Researcher: The starting design is a nanobody against a DUF4878 domain-containing protein from Planifilum.

Target: MRNPWSAVWLILTAVFLWTGCKSNDLSDAEQAAVQFYKAVWVQGDLERAAAMLQDQKKAEDLRWRVEETRKIRPSNSAIFITESPQDPHIQPGLKTYLIYREADKKDYMVKVRNVGGKWRVISFKQSYSLKRGGYNSFETYERLSYEHPHTDWKKIENP

Starting design: EVQLVESGGGLVQAGGSLRLSCAASGFTITNSLTYWYRQAPGKEREWVAAIDKDGDTAYADSVKGRFTISRDNSKNTVYLQMNSLKPEDTAVYYCNVQEILSDTEPDSYWGQGTQVTVSS

Backbone model:
């Protein structure tokens, strides 16, 4: 008894396994920061990025960043993420993430707040200092490597 | 009037050198972060080098040791010295200058690009 549809089912299951997403070992807060980073500084997707903001008035601060991303058209290359060691949590549900894009050595900061069980973006920056940081600047990857050599960075190959 | 003008591109044989200039007018480059990017036909724009206001530099791995970025504040100009050129360096080269006025709202300027062609 040969059933040609049995081979079709095996092929479909194999394709399904190949297209399945691997589980990321990211917290919901980390995922929110990564998705915001991707929307702003990889995809140039203003609507997606604005939807993640706690304060919609900050959407205008996104427009020029998205326009720059669209001019650059960066690849979705590997990043490193860590929670900032110099921004201690005063309130539960507030986290500051530092993101380093290895391919062009760019540094980003995304601050998220838990609001009703959902992580919203409340602040975001990109570094204009390659190594040292500065007054009112967040910590760069290179600065943290020197000052906090035991910082636990998570690498994300395909954010 | 604000302008950013790249120059110094051209045709060169492999192993040769070129020096690109990115000259600013209408603003001062001293307190800025400057990027060089390049884009070959059919490829995504790729970062090449950067120099910040403190004079710290960074380079893409593909050009490290061959390219040198520098700034001359008296001429309001950033340079990209390109040595040991390869056919793979063939691209339009763009400078982007980000004048830092606040933590969140830099003025960003782009040049129109200069063509570099490296023949084998």
């Amino acid at each position: 008894m040969r059933n040609p549809w049995s081979a079709v089912w095996l092929i479909l299951t194999a394709v399904f396994l190949w297209t399945g997403c691997k589980s990321n070992d990211l917290s919901d807060a980390e995922q929110a920061a990564v998705q915001f980073y991707k929307a702003v500084w990889v995809q140039g997707d203003l609507e997606r990025a604005a939807a993640m903001l706690q304060d919609q008035k900050k959407a205008e601060d996104l427009r020029w960043r998205v326009e720059e991303t669209r001019k650059i058209r960066p690849s979705n290359s590997a990043i490193f993420i860590t929670e900032s060691p110099q921004d201690p949590h005063i309130q539960p549900g507030l986290k500051t993430y530092l993101i380093y894009r290895e391919a062009d050595k760019k540094d980003y900061m995304v601050k998220v707040r838990n609001v009703g069980g959902k992580w919203r973006v409340i602040s975001f920056k990109q570094s204009y200092s390659l190594k040292r940081g500065g007054y009112n600047s967040f910590e760069t990857y290179e600065r943290l490597s020197y000052e906090h050599p035991h910082t636990d960075w998570k690498k994300i190959e395909n954010p | 009037e604000v302008q950013l003008v790249e120059s110094g591109g051209g045709l060169v044989q492999a192993g040769g050198s070129l020096r690109l200039s990115c000259a600013a007018s209408g603003f001062t480059i001293t307190n800025s972060l400057t990027y060089w990017y390049r884009q070959a036909p059919g490829k995504e724009r790729e970062w090449v080098a950067a120099i910040d206001k403190d004079g710290d530099t960074a380079y893409a791995d593909s050009v490290k040791g061959r390219f040198t970025i520098s700034r001359d504040n008296s001429k309001n100009t950033v340079y990209l010295q390109m040595n040991s050129l390869k056919p793979e360096d063939t691209a339009v080269y763009y400078c982007n200058v980000q004048e830092i006025l606040s933590d969140t709202e830099p003025d960003s300027y782009w040049g129109q690009g200069t063509q570099v062609t490296v023949s084998s």

How does it sit?

Modeller: Every structure and binding effect here is computed, and none is measured. Numbering is sequential along each chain, with no antibody scheme. The binder's L33, A50 and D52 gather around target L130, while its CDR3 residues I100 and P106 meet target Y128. Binder Y35, Y37 and W47 cover the target's D104 to K106 stretch, and binder S108 and W110 hydrogen-bond to E68 on a target helix.

Researcher: Binder L33, in CDR1, rests against target Y128 and L130. Would L33I hold the target more firmly?

Modeller: Yes, more firmly in the prediction, so this variant becomes the parent. Isoleucine touches the same two residues. It branches closer to the backbone, which may fit this hydrophobic patch better.

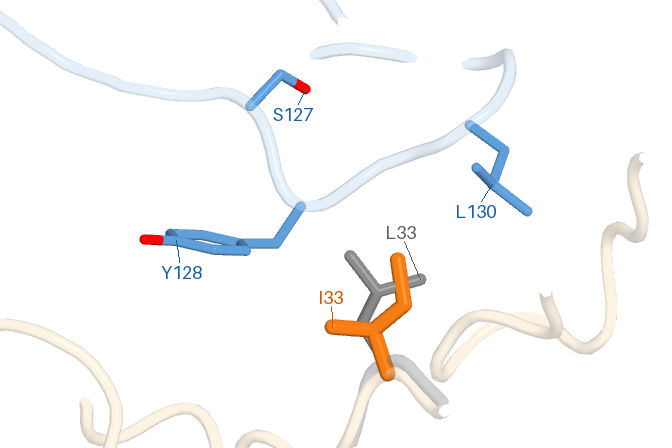
L33I beside target S127, Y128 and L130, with the old side chain gray, the new one orange and target residues blue. Here and below, any dashes link polar atoms that lie close in one sampled model; a bond that most other predictions lack is treated as absent in the text.

Researcher: Binder P106, in CDR3, lies against target W64 and Y128. With P106V, is binding tightened or loosened?

Modeller: Tightened, by the look of the model, and the substitution is carried forward. Valine keeps both aromatic partners. Binder D103 gains a backbone hydrogen bond to target R65, while binder S108 loses touch with W64. Removing proline's ring may let the loop settle more comfortably.

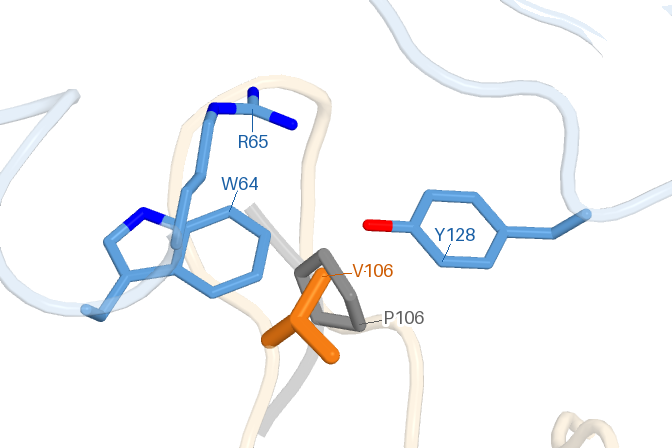
P106V with target W64, R65 and Y128.

Researcher: Binder I33 contacts target Y128 and L130. Relative to the parent, is the reversal I33L a tighter or looser binder?

Modeller: Looser, as predicted, so isoleucine stays. Leucine reaches both partners, but binder A58 loses contact with L130. Shape seems to matter, since the two side chains are the same size.

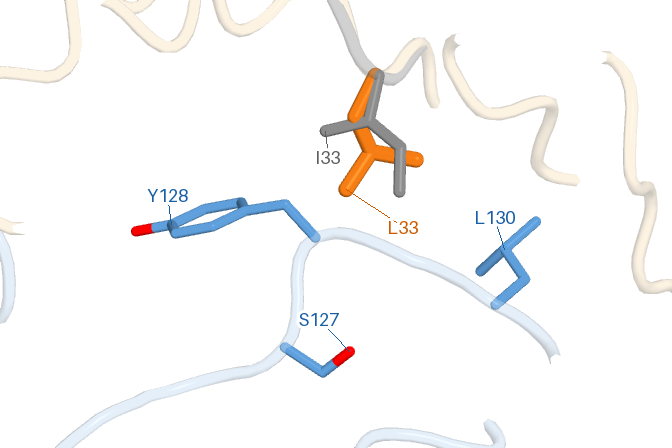
I33L with target S127, Y128 and L130.

Researcher: Binder D52, in CDR2, touches target S129 and L130 and hydrogen-bonds to the L130 backbone. In CDR3, N96 grazes target E68 and T104 meets target D61. Would D52S, N96V and T104L together make a stronger or weaker candidate?

Modeller: Much weaker, it seems, with no reliable placement in the prediction. Serine might be too short to keep the backbone bond, but the three substitutions cannot be judged separately.

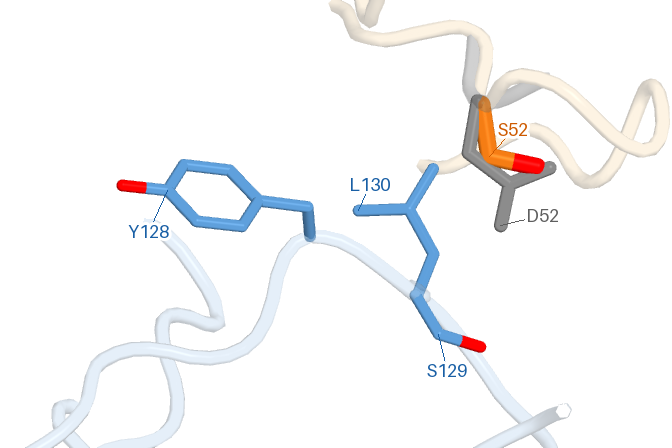
D52S, laid onto the parent's pose, with target Y128, S129 and L130.

Researcher: Binder D52 bonds to target L130, V106 contacts target W64 and Y128, and S108 bonds to target E68. What happens to binding with D52F, V106I and S108N?

Modeller: It likely drops sharply, and the model cannot settle on an arrangement. Phenylalanine's side chain cannot replace aspartate's hydrogen bond, though either of the other substitutions could also be responsible.

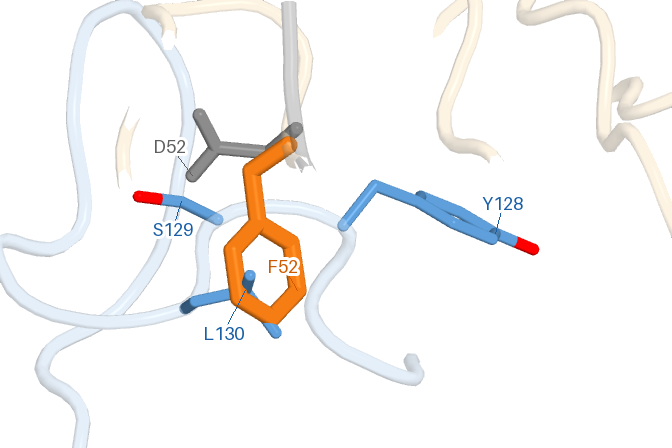
D52F, laid onto the parent's pose, with target Y128, S129 and L130.

Researcher: Binder A58, in CDR2, touches target L130. Would A58W be worth keeping?

Modeller: No, predicted binding declines steeply, and the pose becomes uncertain. This substitution comes alone, so the loss belongs to it. There is probably too little room beside L130 for tryptophan.

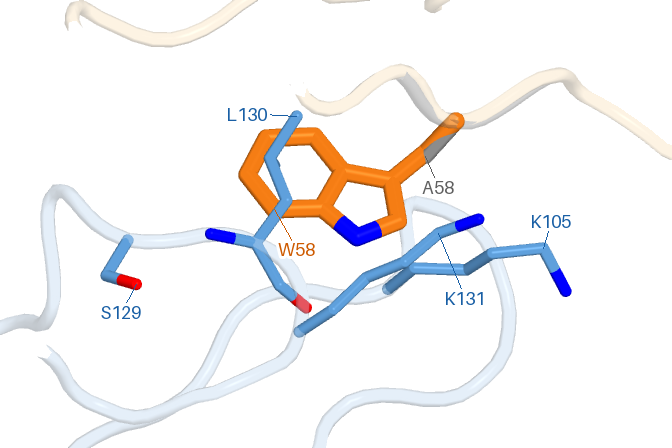
A58W, laid onto the parent's pose, with target K105, S129, L130 and K131.

Researcher: Binder Y35, in CDR1, lies along target K106, while A58 meets target L130 and T104 meets target D61. Would Y35V, A58S and T104M give a firmer hold?

Modeller: No, a far less firm one is predicted, with no dependable pose. Losing the ring against the lysine, or putting a hydroxyl beside the leucine, could hurt, but neither is tested alone.

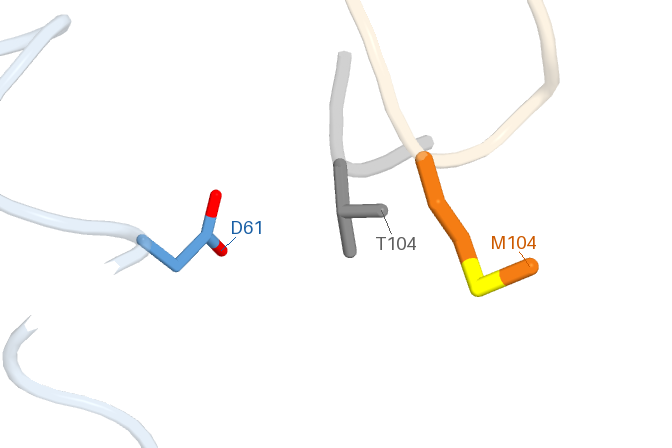
T104M, laid onto the parent's pose, with target D61.

Researcher: Binder D107, in CDR3, has no lasting contact with the target. Does D107P tighten or loosen binding?

Modeller: Seemingly neither, in the prediction, so the parent stands. Proline reaches target W64, binder E44 gains a salt bridge to target R73, and binder D54 touches target R132. However, binder V106 loses both aromatic contacts and the D103 bond to target R65 disappears. The gains and losses may cancel.

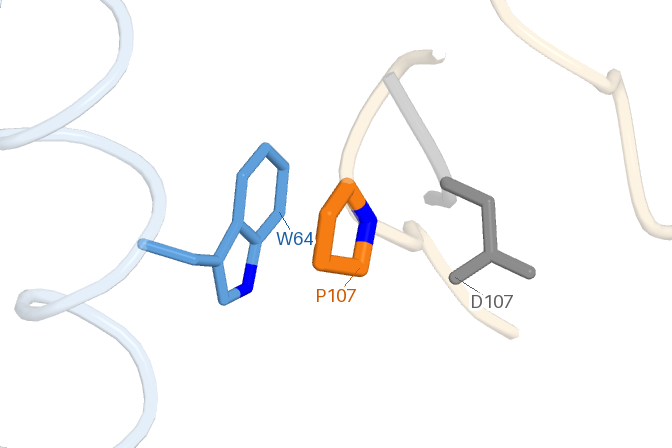
D107P with target W64.

Researcher: Binder T57, in CDR2, makes a backbone hydrogen bond to target K131. Binder T104 touches target D61, and S108 bonds to target E68. Is the variant with T57E, T104L and S108R tighter or looser?

Modeller: Far looser, by prediction, and its placement is unresolved. Arginine might seem a natural partner for E68, but it may be too long for a spot that serine fills. The individual effects remain unknown.

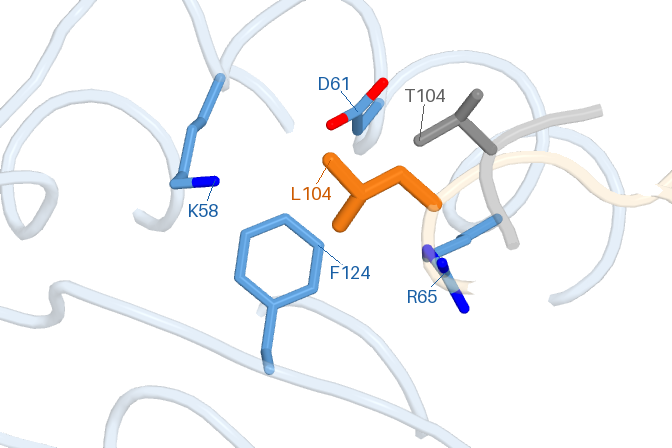
T104L with target K58, D61, R65 and F124.

Researcher: Binder V106 sits against target W64 and Y128. Would V106F be a stronger or weaker candidate?

Modeller: Much weaker, the model suggests. Phenylalanine still touches both rings, and the backbone bond to target R65 passes from binder D103 to T104. The contacts alone don't explain so large a loss, though extra bulk may distort the loop.

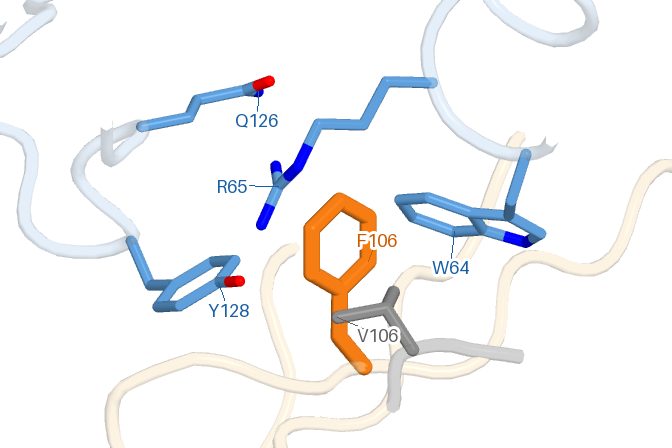
V106F with target W64, R65, Q126 and Y128.

Researcher: Binder I33 touches target Y128 and L130. In CDR2, A50 also meets L130, and D56 lies against target K131. What happens with I33Y, A50V and D56E?

Modeller: Binding likely falls a long way, and no trustworthy pose emerges. All three side chains grow, so crowding around L130 is plausible, though it cannot be pinned on any one.

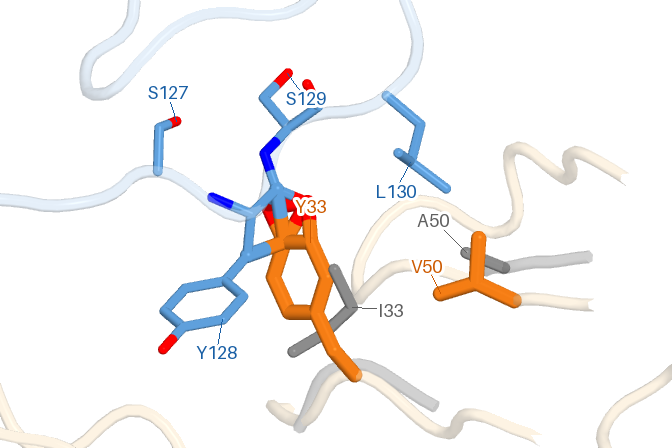
I33Y and A50V with target S127, Y128, S129 and L130.

Researcher: Binder I33 spans target Y128 and L130 in the parent. Would I33A be worth adopting?

Modeller: No, computed binding declines greatly. Alanine keeps Y128 but no longer reaches L130, and the D103 bond to target R65 goes. Binder D54, Q98 and D103 gain contacts with target R132, Y128 and K125, respectively, but these apparently cannot make up for a hydrophobic gap.

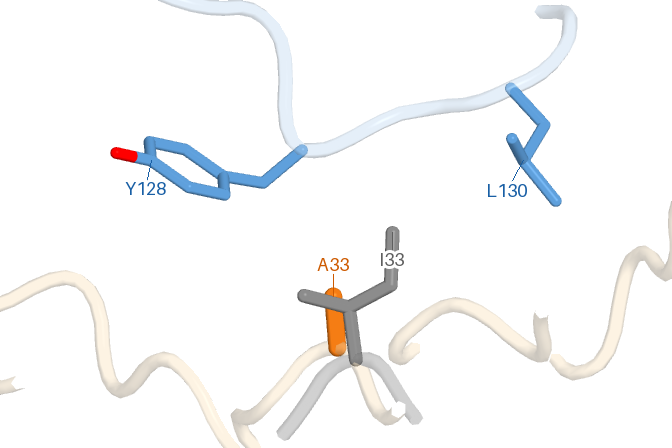
I33A with target Y128 and L130.

Researcher: Binder D56 rests against target K131. Would D56L grip more firmly?

Modeller: No, less firmly in the model. Leucine keeps K131 and adds target L130, while the D103 bond to target R65 is lost. With K131 and R132 nearby, a negative charge probably serves better than extra hydrophobic surface.

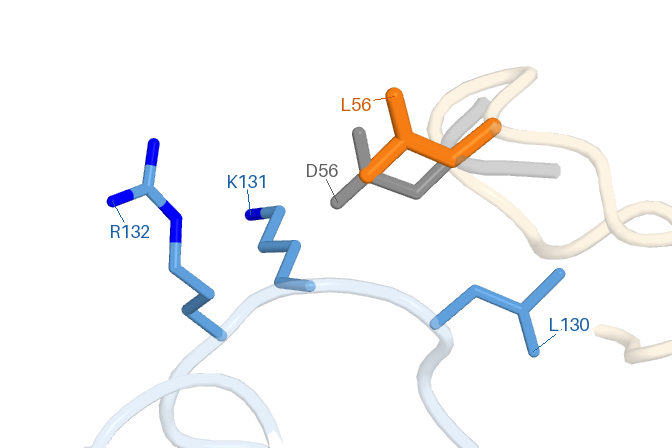
D56L with target L130, K131 and R132.

Researcher: Binder N96 only brushes target E68. With N96R, is binding tightened or loosened?

Modeller: Loosened, going by the prediction. Arginine forms a salt bridge with E68, and binder D54 and Q98 gain contacts with target R132 and Y128. But binder Y35 and Y37 both lose target K106, which may cost more than the bridge gains.

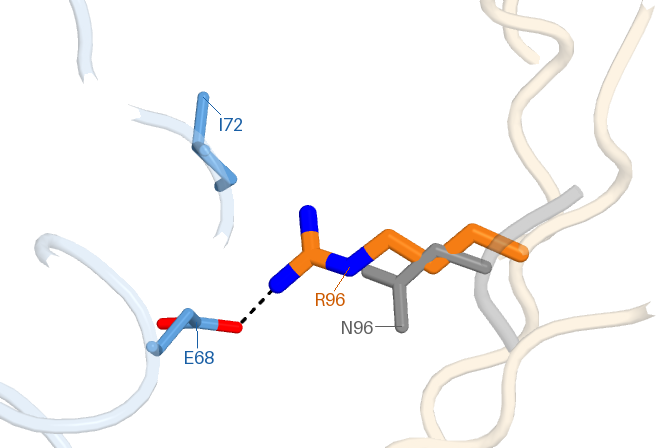
N96R with target E68 and I72.

Researcher: Binder T104 touches target D61. Relative to the parent, is T104F tighter or looser?

Modeller: It is predicted to be looser. Phenylalanine finds no consistent partner, and the neighbouring D103 loses its bond to target R65. A small polar residue probably suits this charged surface better.

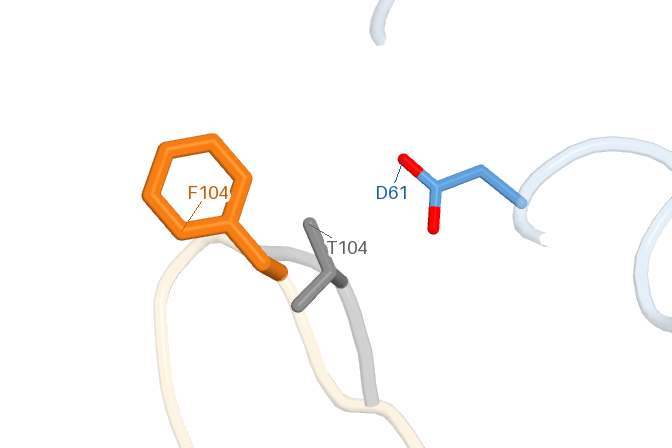
T104F with target D61.

Researcher: Binder L101, E105 and D107, all in CDR3, make no persistent target contacts. Would L101Y, E105H and D107P make a stronger or weaker candidate?

Modeller: Stronger, it seems from the model, and all three are carried forward. None of the new residues holds a steady contact either, so direct interactions don't explain the gain. Removing two negative charges near the target's acidic helix, or reshaping the loop, might help. D107P alone made little difference, and the other two are never separated.

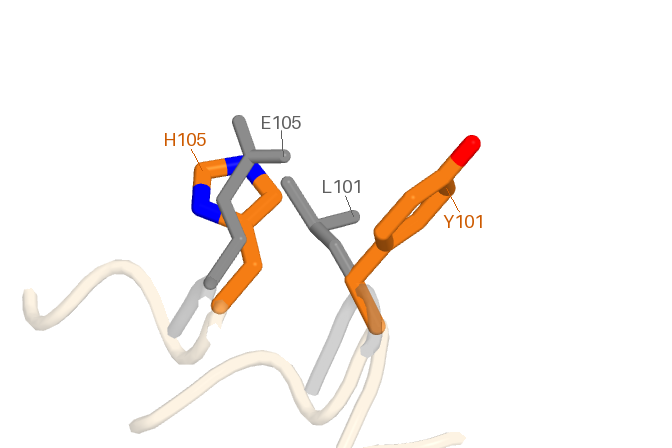
L101Y and E105H, with no target residue close enough to be drawn.

Researcher: Which design is best overall?

Modeller: That last variant, which carries L33I, L101Y, E105H, P106V and D107P. It is predicted to bind far better than the start, with a confidently modelled interface.

Final design: EVQLVESGGGLVQAGGSLRLSCAASGFTITNSITYWYRQAPGKEREWVAAIDKDGDTAYADSVKGRFTISRDNSKNTVYLQMNSLKPEDTAVYYCNVQEIYSDTHVPSYWGQGTQVTVSS

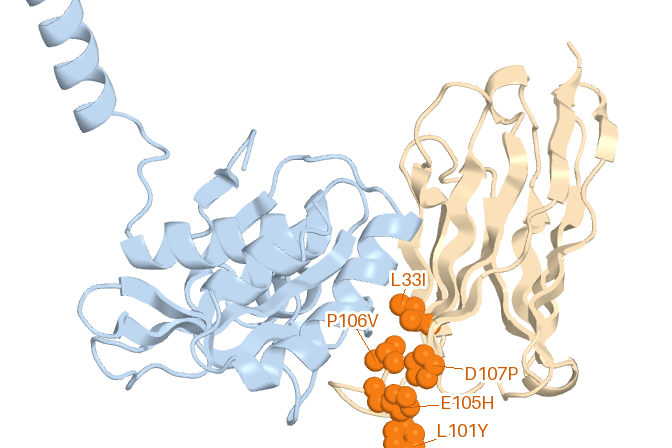
The whole final complex, with the target pale blue, the binder pale orange and side chains that differ from the start as orange spheres.

Researcher: So what does this target want from a binder?

Modeller: The predictions favor closely fitted hydrophobic side chains around target W64, Y128 and L130, with isoleucine at binder position 33, valine at 106 and a small residue at 58. They also favor an acidic residue at binder 56, near target K131 and R132, and threonine over phenylalanine at 104.

The best model retains other contacts whose separate contributions are untested. Binder A50 and D52 hold target L130, I100 meets Y128, Y35 and Y37 hold K106, and W47 covers D104 and K105. Binder D103 bonds to target R65 and K125, while S108 and W110 bond to E68.

The predictions argue against bulky aromatics at binder positions 58, 104 and 106, against shrinking 33, and against gaining a salt bridge at the expense of the tyrosines' hold on target K106.